Nanobody design against a Pseudomonas OST-HTH/LOTUS domain protein

The target was an OST-HTH/LOTUS domain-containing protein from an unclassified Pseudomonas, and the sequence used may be just one domain of it. The binding site spanned a helical surface, the neighbouring strands and the adjoining loops. The binder was a 124-residue nanobody (VHH), numbered sequentially along its chain rather than by an antibody scheme. Nothing here was measured: every structure and outcome is a computed prediction.

Target sequence: MCCCLREAETKLAEGGWTRLEASIRWIGGTYPEQTPKRYGCSSWRHVLHESRQFEIRKFQADNERTAVWYRSKVS

Starting nanobody: DVQLVESGGGLVHPGGSLRLSCAASGRTFSTDTMGWFRQAPGKDREFVAAIITFSGETYYADSVQGRFTISRDNDKNSVYLQMNSLKPEDTAVYYCAAGSADYFGEVVGDYDYWGRGTQVTVSS

The two are predicted to dock like this:
Amino acid sequence: MCCCLREAETKLAEGGWTRLEASIRWIGGTYPEQTPKRYGCSSWRHVLHESRQFEIRKFQADNERTAVWYRSKVS
Amino acid sequence: DVQLVESGGGLVHPGGSLRLSCAASGRTFSTDTMGWFRQAPGKDREFVAAIITFSGETYYADSVQGRFTISRDNDKNSVYLQMNSLKPEDTAVYYCAAGSADYFGEVVGDYDYWGRGTQVTVSS
Repeated sequence: MCCCLREAETKLAEGGWTRLEASIRWIGGTYPEQTPKRYGCSSWRHVLHESRQFEIRKFQADNERTAVWYRSKVS
Repeated sequence: DVQLVESGGGLVHPGGSLRLSCAASGRTFSTDTMGWFRQAPGKDREFVAAIITFSGETYYADSVQGRFTISRDNDKNSVYLQMNSLKPEDTAVYYCAAGSADYFGEVVGDYDYWGRGTQVTVSS
């Protein structure tokens, strides 16, 4: 189930990509009971991976450190 | 609460090899990234390698790419660093680290748990 990650994507995407760290903070504030463990996963990146519905990439924006970014796959 | 224990450090001549091990114990469910960092005297702790448990993805610092291999034992919460073609510049204390794959894992701040370190010395 990826509803939280898709909703976070609609709120937070930048140029079609969403920073996972920002989505995690948003989900934690909005749906504090939603955790990776509820999906049988060890992290939100694990949820993204197991769902097979998202692209994940590493990306360094400007002077920021490299981070995990995701977007929904095109159907 | 996760505890990390490194082993396998030592003295080796240039061109030699060493294999470091790191055993994790405790509440390891949320630690789906494990990695190695090193710190030479007078320098900052620097990234060496990382592995993501659920995908098997690996990442390496440019300075070790092609010489070092990180791996994980599927049956244990253990990671290994095979270090080949060692150079004097590889001399450092090597630290095992564990954290969440939600972070990229190339900086110290991405990891929650650290081992005490094991010394690797490459010298004639």

Each round edited the running best, which at first was the starting nanobody. Edits always refer to binder residues.

Round 1. F54I/Y59T/S100N changed CDR2 and CDR3 together. F54 had rested against the target's R45, H46 and H49, Y59 had hydrogen-bonded to target R45 and lain against K58, and S100 had only grazed target S43. Where these edits were made, predicted affinity dropped sharply, and the starting design was kept. The variant could not be placed on the target reliably. Removing both aromatic rings from around R45 may have stripped away too much contact surface, but no single edit could be blamed.

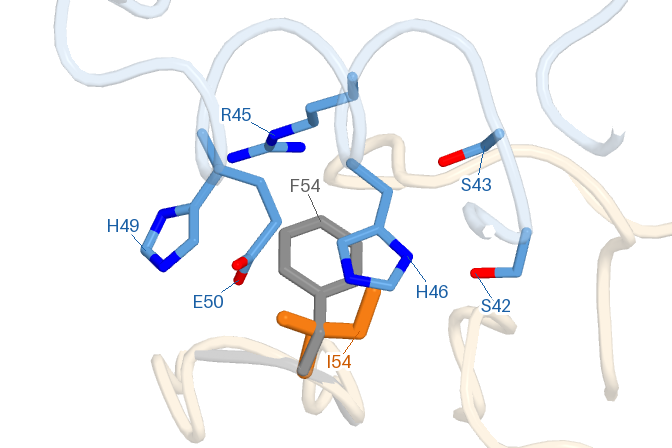
F54I laid onto the earlier design's pose near target R45, H46 and H49, with the old side chain in gray, the new one in orange and target residues in blue. These views use one predicted model apiece and draw its polar contacts as dashes; the text follows the consensus of the predictions, so the two can differ.

Round 2. I52Y put a large, polar aromatic at a CDR2 position where isoleucine had barely reached the target's R45. With this edit, binding was predicted to weaken, so the running best did not change. No dependable model of the complex emerged, leaving no contacts to explain why tyrosine fared poorly in this background.

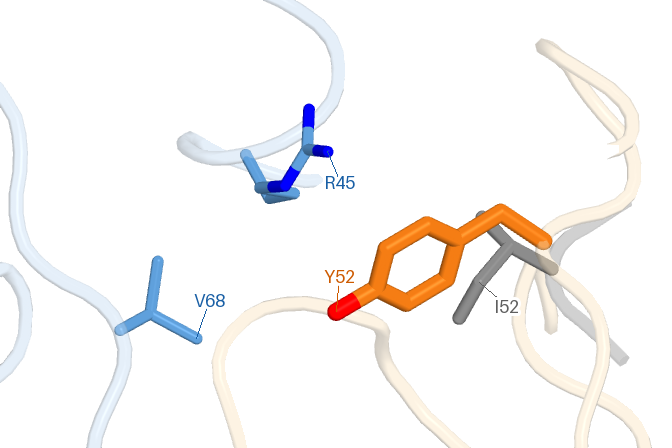
I52Y, shown with target R45 and V68.

Round 3. F104T replaced a CDR3 phenylalanine that had leaned on the target's K58 and T66. Against the running best, the prediction came out better, and the edit was carried forward. T104 kept those contacts and added target A67, while the binder's E106 formed a salt bridge with K58. A small, polar side chain probably fitted this strand and loop more closely than a bulky ring did, and may have left K58 more accessible to other binder residues.

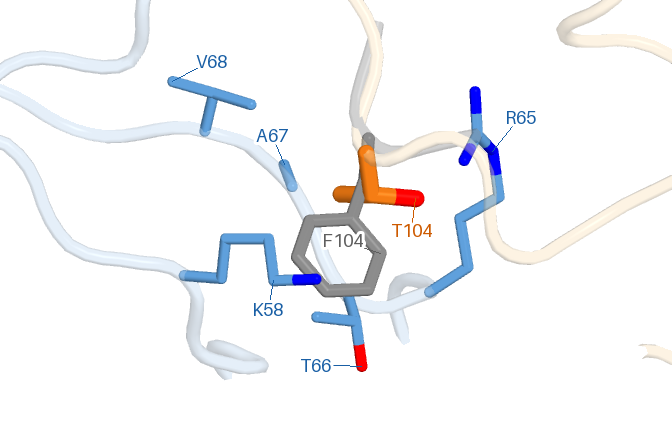
F104T, shown with target K58, R65, T66, A67 and V68.

Round 4. F54Y added a hydroxyl to the CDR2 ring that sat against the target's R45, H46 and H49. This variant, set against the running best, was a stronger binder in the prediction and took its place. Y54 stayed on H46 and H49 but no longer packed against R45, and the binder's S55 lost touch with H49. These contacts did not account for the gain. In general, though, tyrosine suits a polar surface, since it keeps a flat face for histidine rings and can also hydrogen-bond.

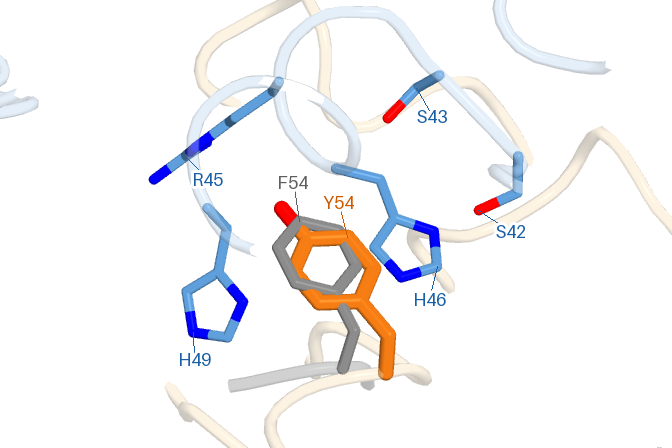
F54Y, shown with target S42, S43, R45, H46 and H49.

Round 5. F29D/I52Y/E106Y changed all three CDRs. F29 had covered the target's C41 and S42. In the running best, I52 made only marginal contact with target R45, as did E106 with target T66. Where the edits were combined, modelled affinity climbed, and all three were carried forward. D29 hardly touched S42, but Y52 lay against R45 and hydrogen-bonded to both R45 and K58, and Y106 settled onto K58 and T66. The binder's Y54 gained a hydrogen bond to R45. Meanwhile, its Y59 gave up the bond to R45 and the packing on K58, and its A101 lost a backbone bond to R45. Tyrosines plausibly suited these long basic side chains by offering rings to lie along and hydroxyls to bond with. No edit could be credited alone, and since I52Y had been unfavorable in round 2, its effect seemed to depend on the surrounding residues.

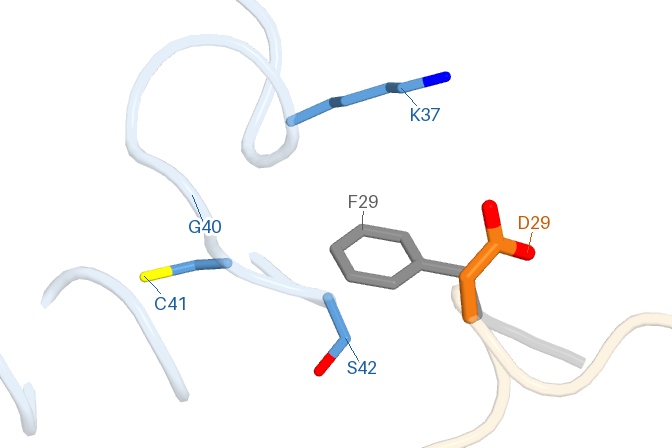
F29D, shown with target K37, G40, C41 and S42.

Round 6. S55T added a methyl group to a CDR2 serine that was by then back against the target's H49. Once it was introduced, computed binding weakened, and serine was retained. T55 still touched H49, and in CDR3 the binder's D102 picked up target L20 while Y103 picked up target E21. The contacts offered no clear reason for the loss, although a branched side chain may have been awkward in this turn of the loop.

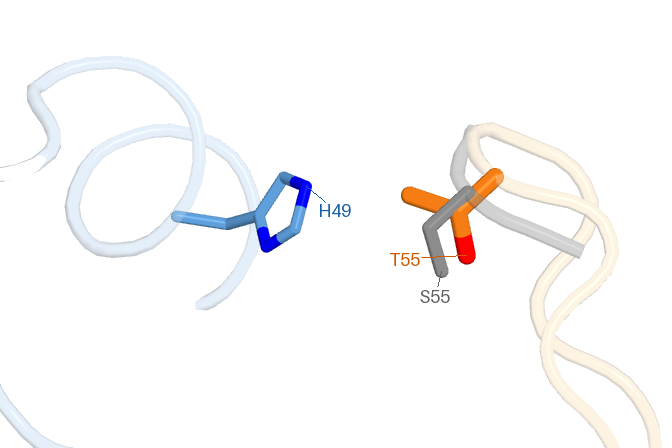
S55T, shown with target H49.

Round 7. A101Q lengthened a CDR3 residue whose methyl group had sat against the target's R45. The predicted result was far worse than the running best, which stayed in place. The variant had no trustworthy binding arrangement. Alanine was probably close enough to R45 that a longer side chain had nowhere to go.

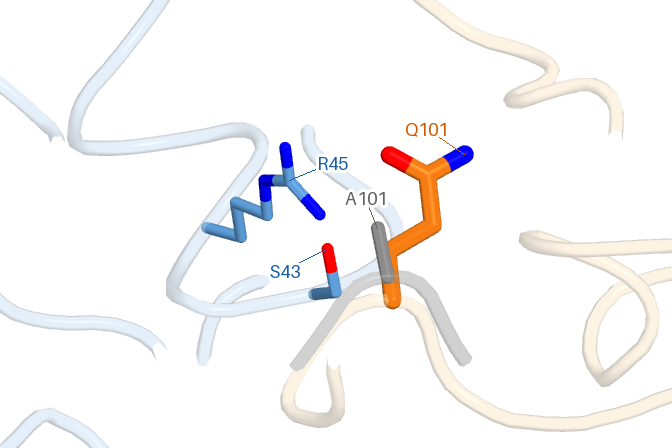
A101Q, shown with target S43 and R45.

Round 8. S30V/D32F/Y52S altered CDR1 and CDR2. S30 had brushed the target's S42, D32 had packed against S42 and hydrogen-bonded to it and S43, and Y52 had linked target R45 and K58. The variant was predicted to be a much weaker binder than the running best and was dropped. Its position on the target was left uncertain. Phenylalanine cannot replace a carboxylate's hydrogen bonds, and serine is probably too short to span R45 and K58, so either edit might have been costly, but their effects were not separated.

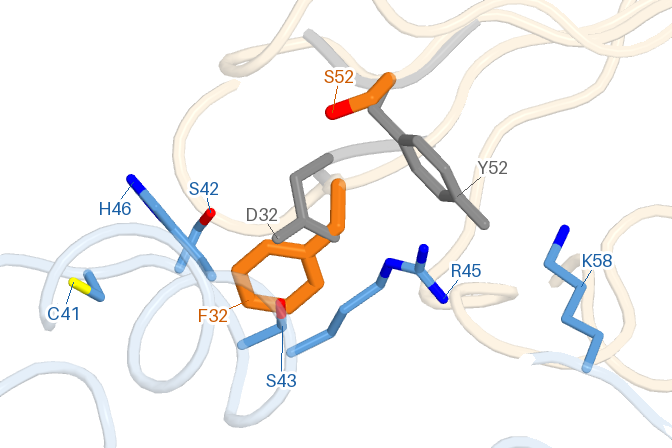
D32F and Y52S laid onto the earlier design's pose, with target S42, S43, R45, H46 and K58.

Round 9. Y54L put an aliphatic side chain in place of the tyrosine that hydrogen-bonded to the target's R45 and rested on H46 and H49. Where leucine was used, expected affinity fell steeply, so Y54 stayed. No convincing complex was obtained. Phenylalanine had been tolerated here without a hydroxyl, which suggested that the missing flat ring was the main problem.

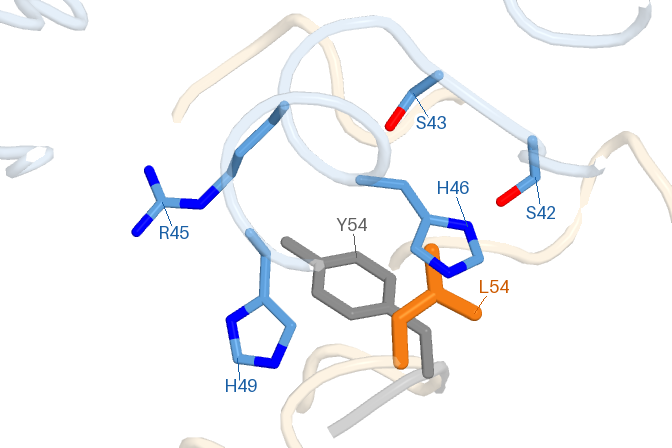
Y54L laid onto the earlier design's pose, with target R45, H46 and H49.

Round 10. Y106W enlarged the CDR3 ring lying on the target's K58 and T66. With tryptophan introduced, binding was predicted to weaken, and the edit was not kept. W106 touched the same residues, and the binder's D102 and Y103 again gained contact with target L20 and E21, respectively. The bigger ring may have nudged CDR3 into a less favorable position, but the contacts alone did not explain the decline.

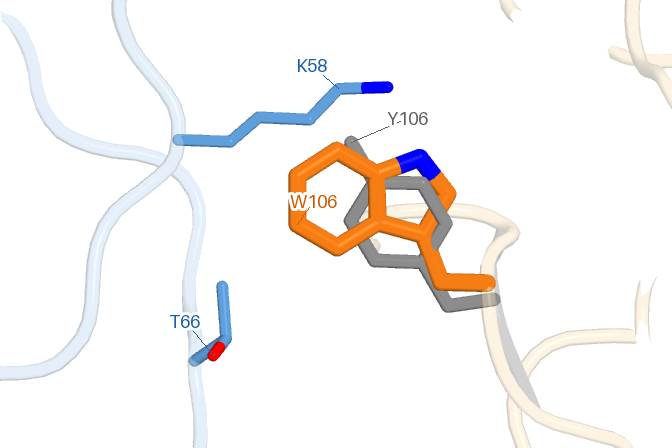
Y106W, shown with target K58 and T66.

Round 11. Y52H/Y59R/S100N edited CDR2 and CDR3. Y52 had bonded to the target's R45 and K58, whereas Y59 only skimmed target K58 and S100 only skimmed target S43. Compared with the running best, the computed outcome was far worse, and none of the edits was retained. The binding geometry could not be resolved with confidence. Histidine may have been too short to make the tyrosine's bonds, and arginine brought positive charge toward an already basic patch. S100N had also been part of round 1, but was never tested alone.

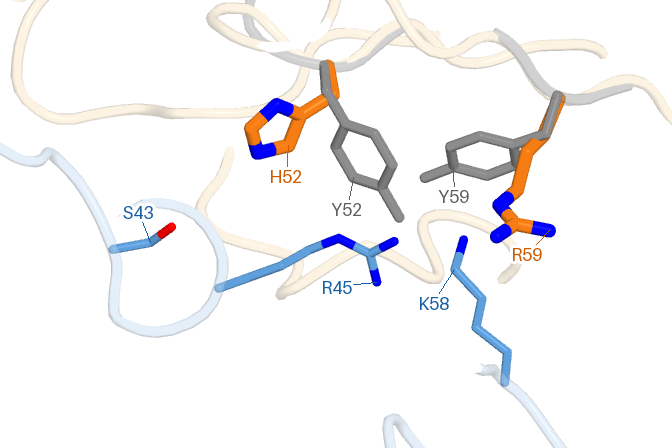
Y52H and Y59R laid onto the earlier design's pose, with target S43, R45 and K58.

Round 12. Y54N substituted a short amide for the ring that covered the target's H46 and H49 and bonded to R45. The variant was modelled as a far weaker binder than the running best, which was kept. It found no reliable placement on the target. Asparagine can hydrogen-bond, but it likely lacked both the reach and the surface to engage the histidines.

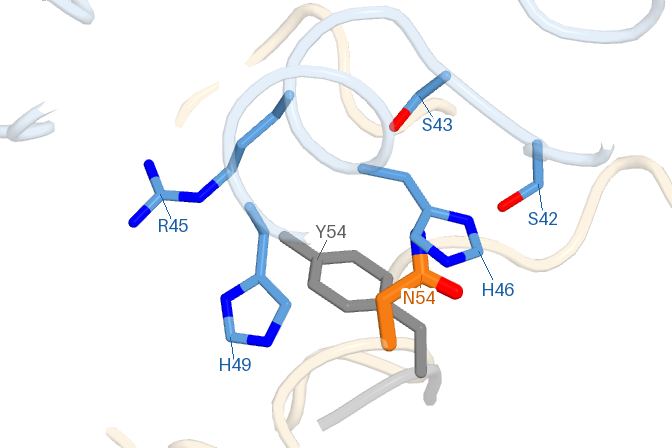
Y54N laid onto the earlier design's pose, with target R45, H46 and H49.

Round 13. E57R reversed a charge in CDR2. E57 had formed a salt bridge with the target's R45 in the starting design, though it made only slight contact in the running best. Where the charge was reversed, predicted affinity plunged, and glutamate stayed. No credible bound structure was produced. Repulsion from R45 was a likely cause, since charges act over a distance even when side chains hardly meet.

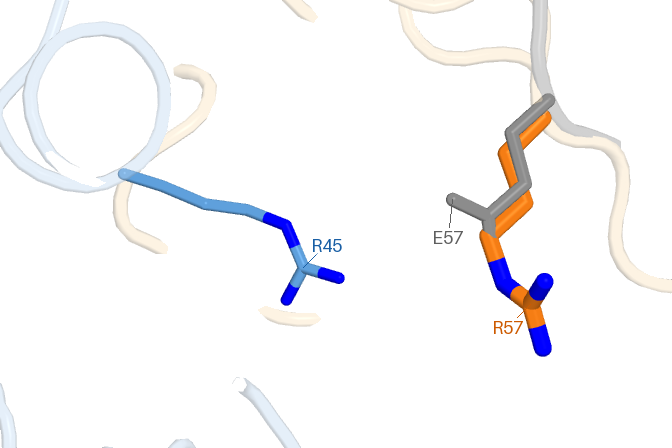
E57R laid onto the earlier design's pose, with target R45.

Round 14. S30Q/Y52W/A101R enlarged a residue in each CDR. S30 had been at the fringe of the target's S42, Y52 had bonded to target R45 and K58, and A101 had sat against R45. With these edits introduced, binding was expected to weaken greatly, and the running best stood. The model gave no firm answer on how the variant bound. Tryptophan lacks the tyrosine hydroxyl, and arginine at 101 would put bulk and like charge beside R45. The latter agreed with round 7, though the edits could not be judged individually.

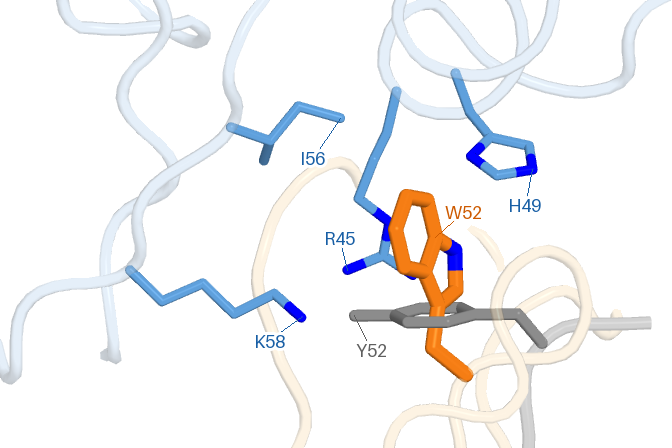
Y52W, shown with target R45, H49, I56 and K58.

Round 15. Y106H put a smaller, more polar ring where tyrosine had lain across the target's K58 and T66. The prediction was far worse than for the running best, so tyrosine remained. H106 hydrogen-bonded to K58 but no longer packed on K58 or T66, and the binder's Y54 lost its bond to target R45. The new bond apparently did not make up for the lost packing. Together with round 10, this suggested that tyrosine was about the right size.

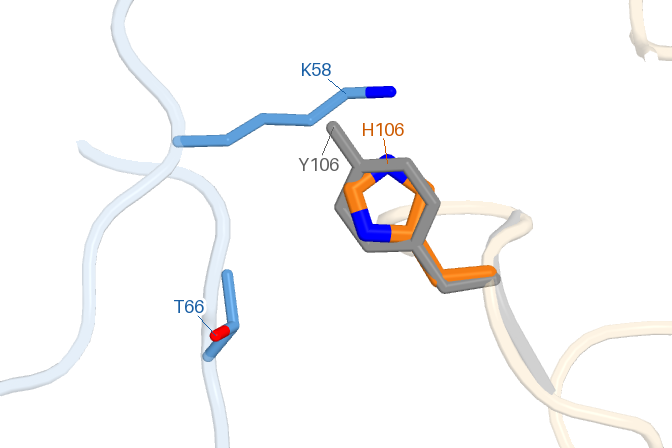
Y106H, shown with target K58 and T66.

Round 16. Y54Q placed a longer, flexible amide at the CDR2 position that contacted the target's R45, H46 and H49. Set against the running best, the variant was a much weaker predicted binder and was discarded. Its complex could not be modelled with any certainty. Glutamine's extra reach over asparagine did not help, again pointing to a need for an aromatic ring.

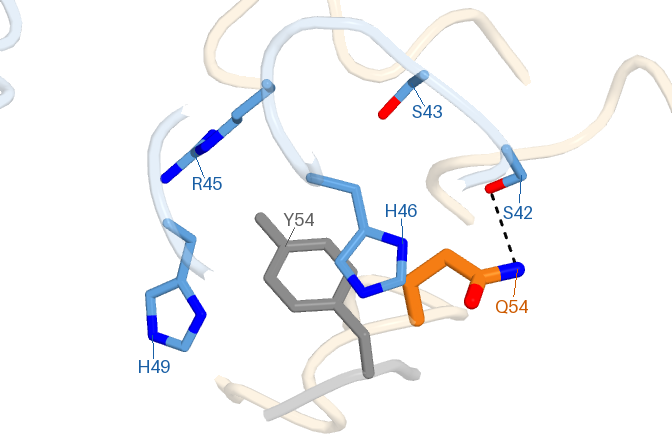
Y54Q laid onto the earlier design's pose, with target R45, H46 and H49.

The overall best was the design from round 5, which carried F29D/I52Y/F54Y/F104T/E106Y. It was predicted to bind far better than the starting nanobody, and its interface was modelled with confidence.

Final nanobody: DVQLVESGGGLVHPGGSLRLSCAASGRTDSTDTMGWFRQAPGKDREFVAAIYTYSGETYYADSVQGRFTISRDNDKNSVYLQMNSLKPEDTAVYYCAAGSADYTGYVVGDYDYWGRGTQVTVSS

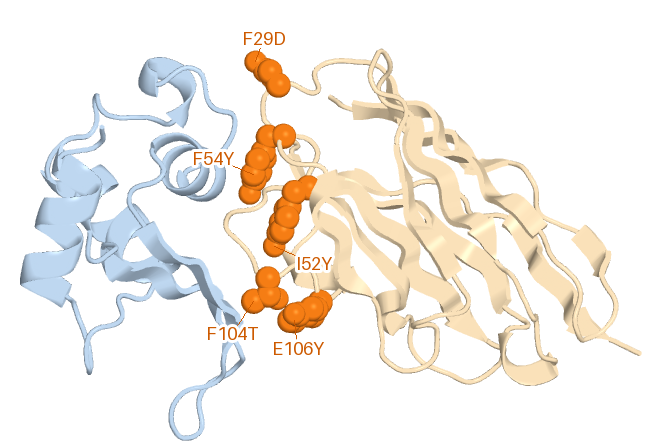
The whole final complex, with the target in pale blue, the binder in pale orange and side chains that differ from the start as orange spheres.

The predictions favored a binder that met the target's R45, K58, H46 and H49 with tyrosines. The clearest preference was for an aromatic ring at binder position 54, against the histidines, with tyrosine ahead of phenylalanine. Y106 covered target K58 and T66 and outperformed both tryptophan and histidine. Y52 bridged R45 and K58, but was favored only in combination with other edits.

Around these rings, the predictions favored small side chains: serine at 55 beside target H49, alanine at 101 against R45, and threonine at 104, which touched T66 and A67 and bonded to K58 through its backbone. Aspartates supplied the remaining polar anchors. The binder's D32 bonded to target S42 and S43, while D102, which was never edited, bonded to the backbone of W44 and R45 and packed against I24, S43 and W44. The predictions disfavored positive charge near R45, added bulk at 55 or 101, and non-aromatic residues at 54, whether hydrophobic or polar.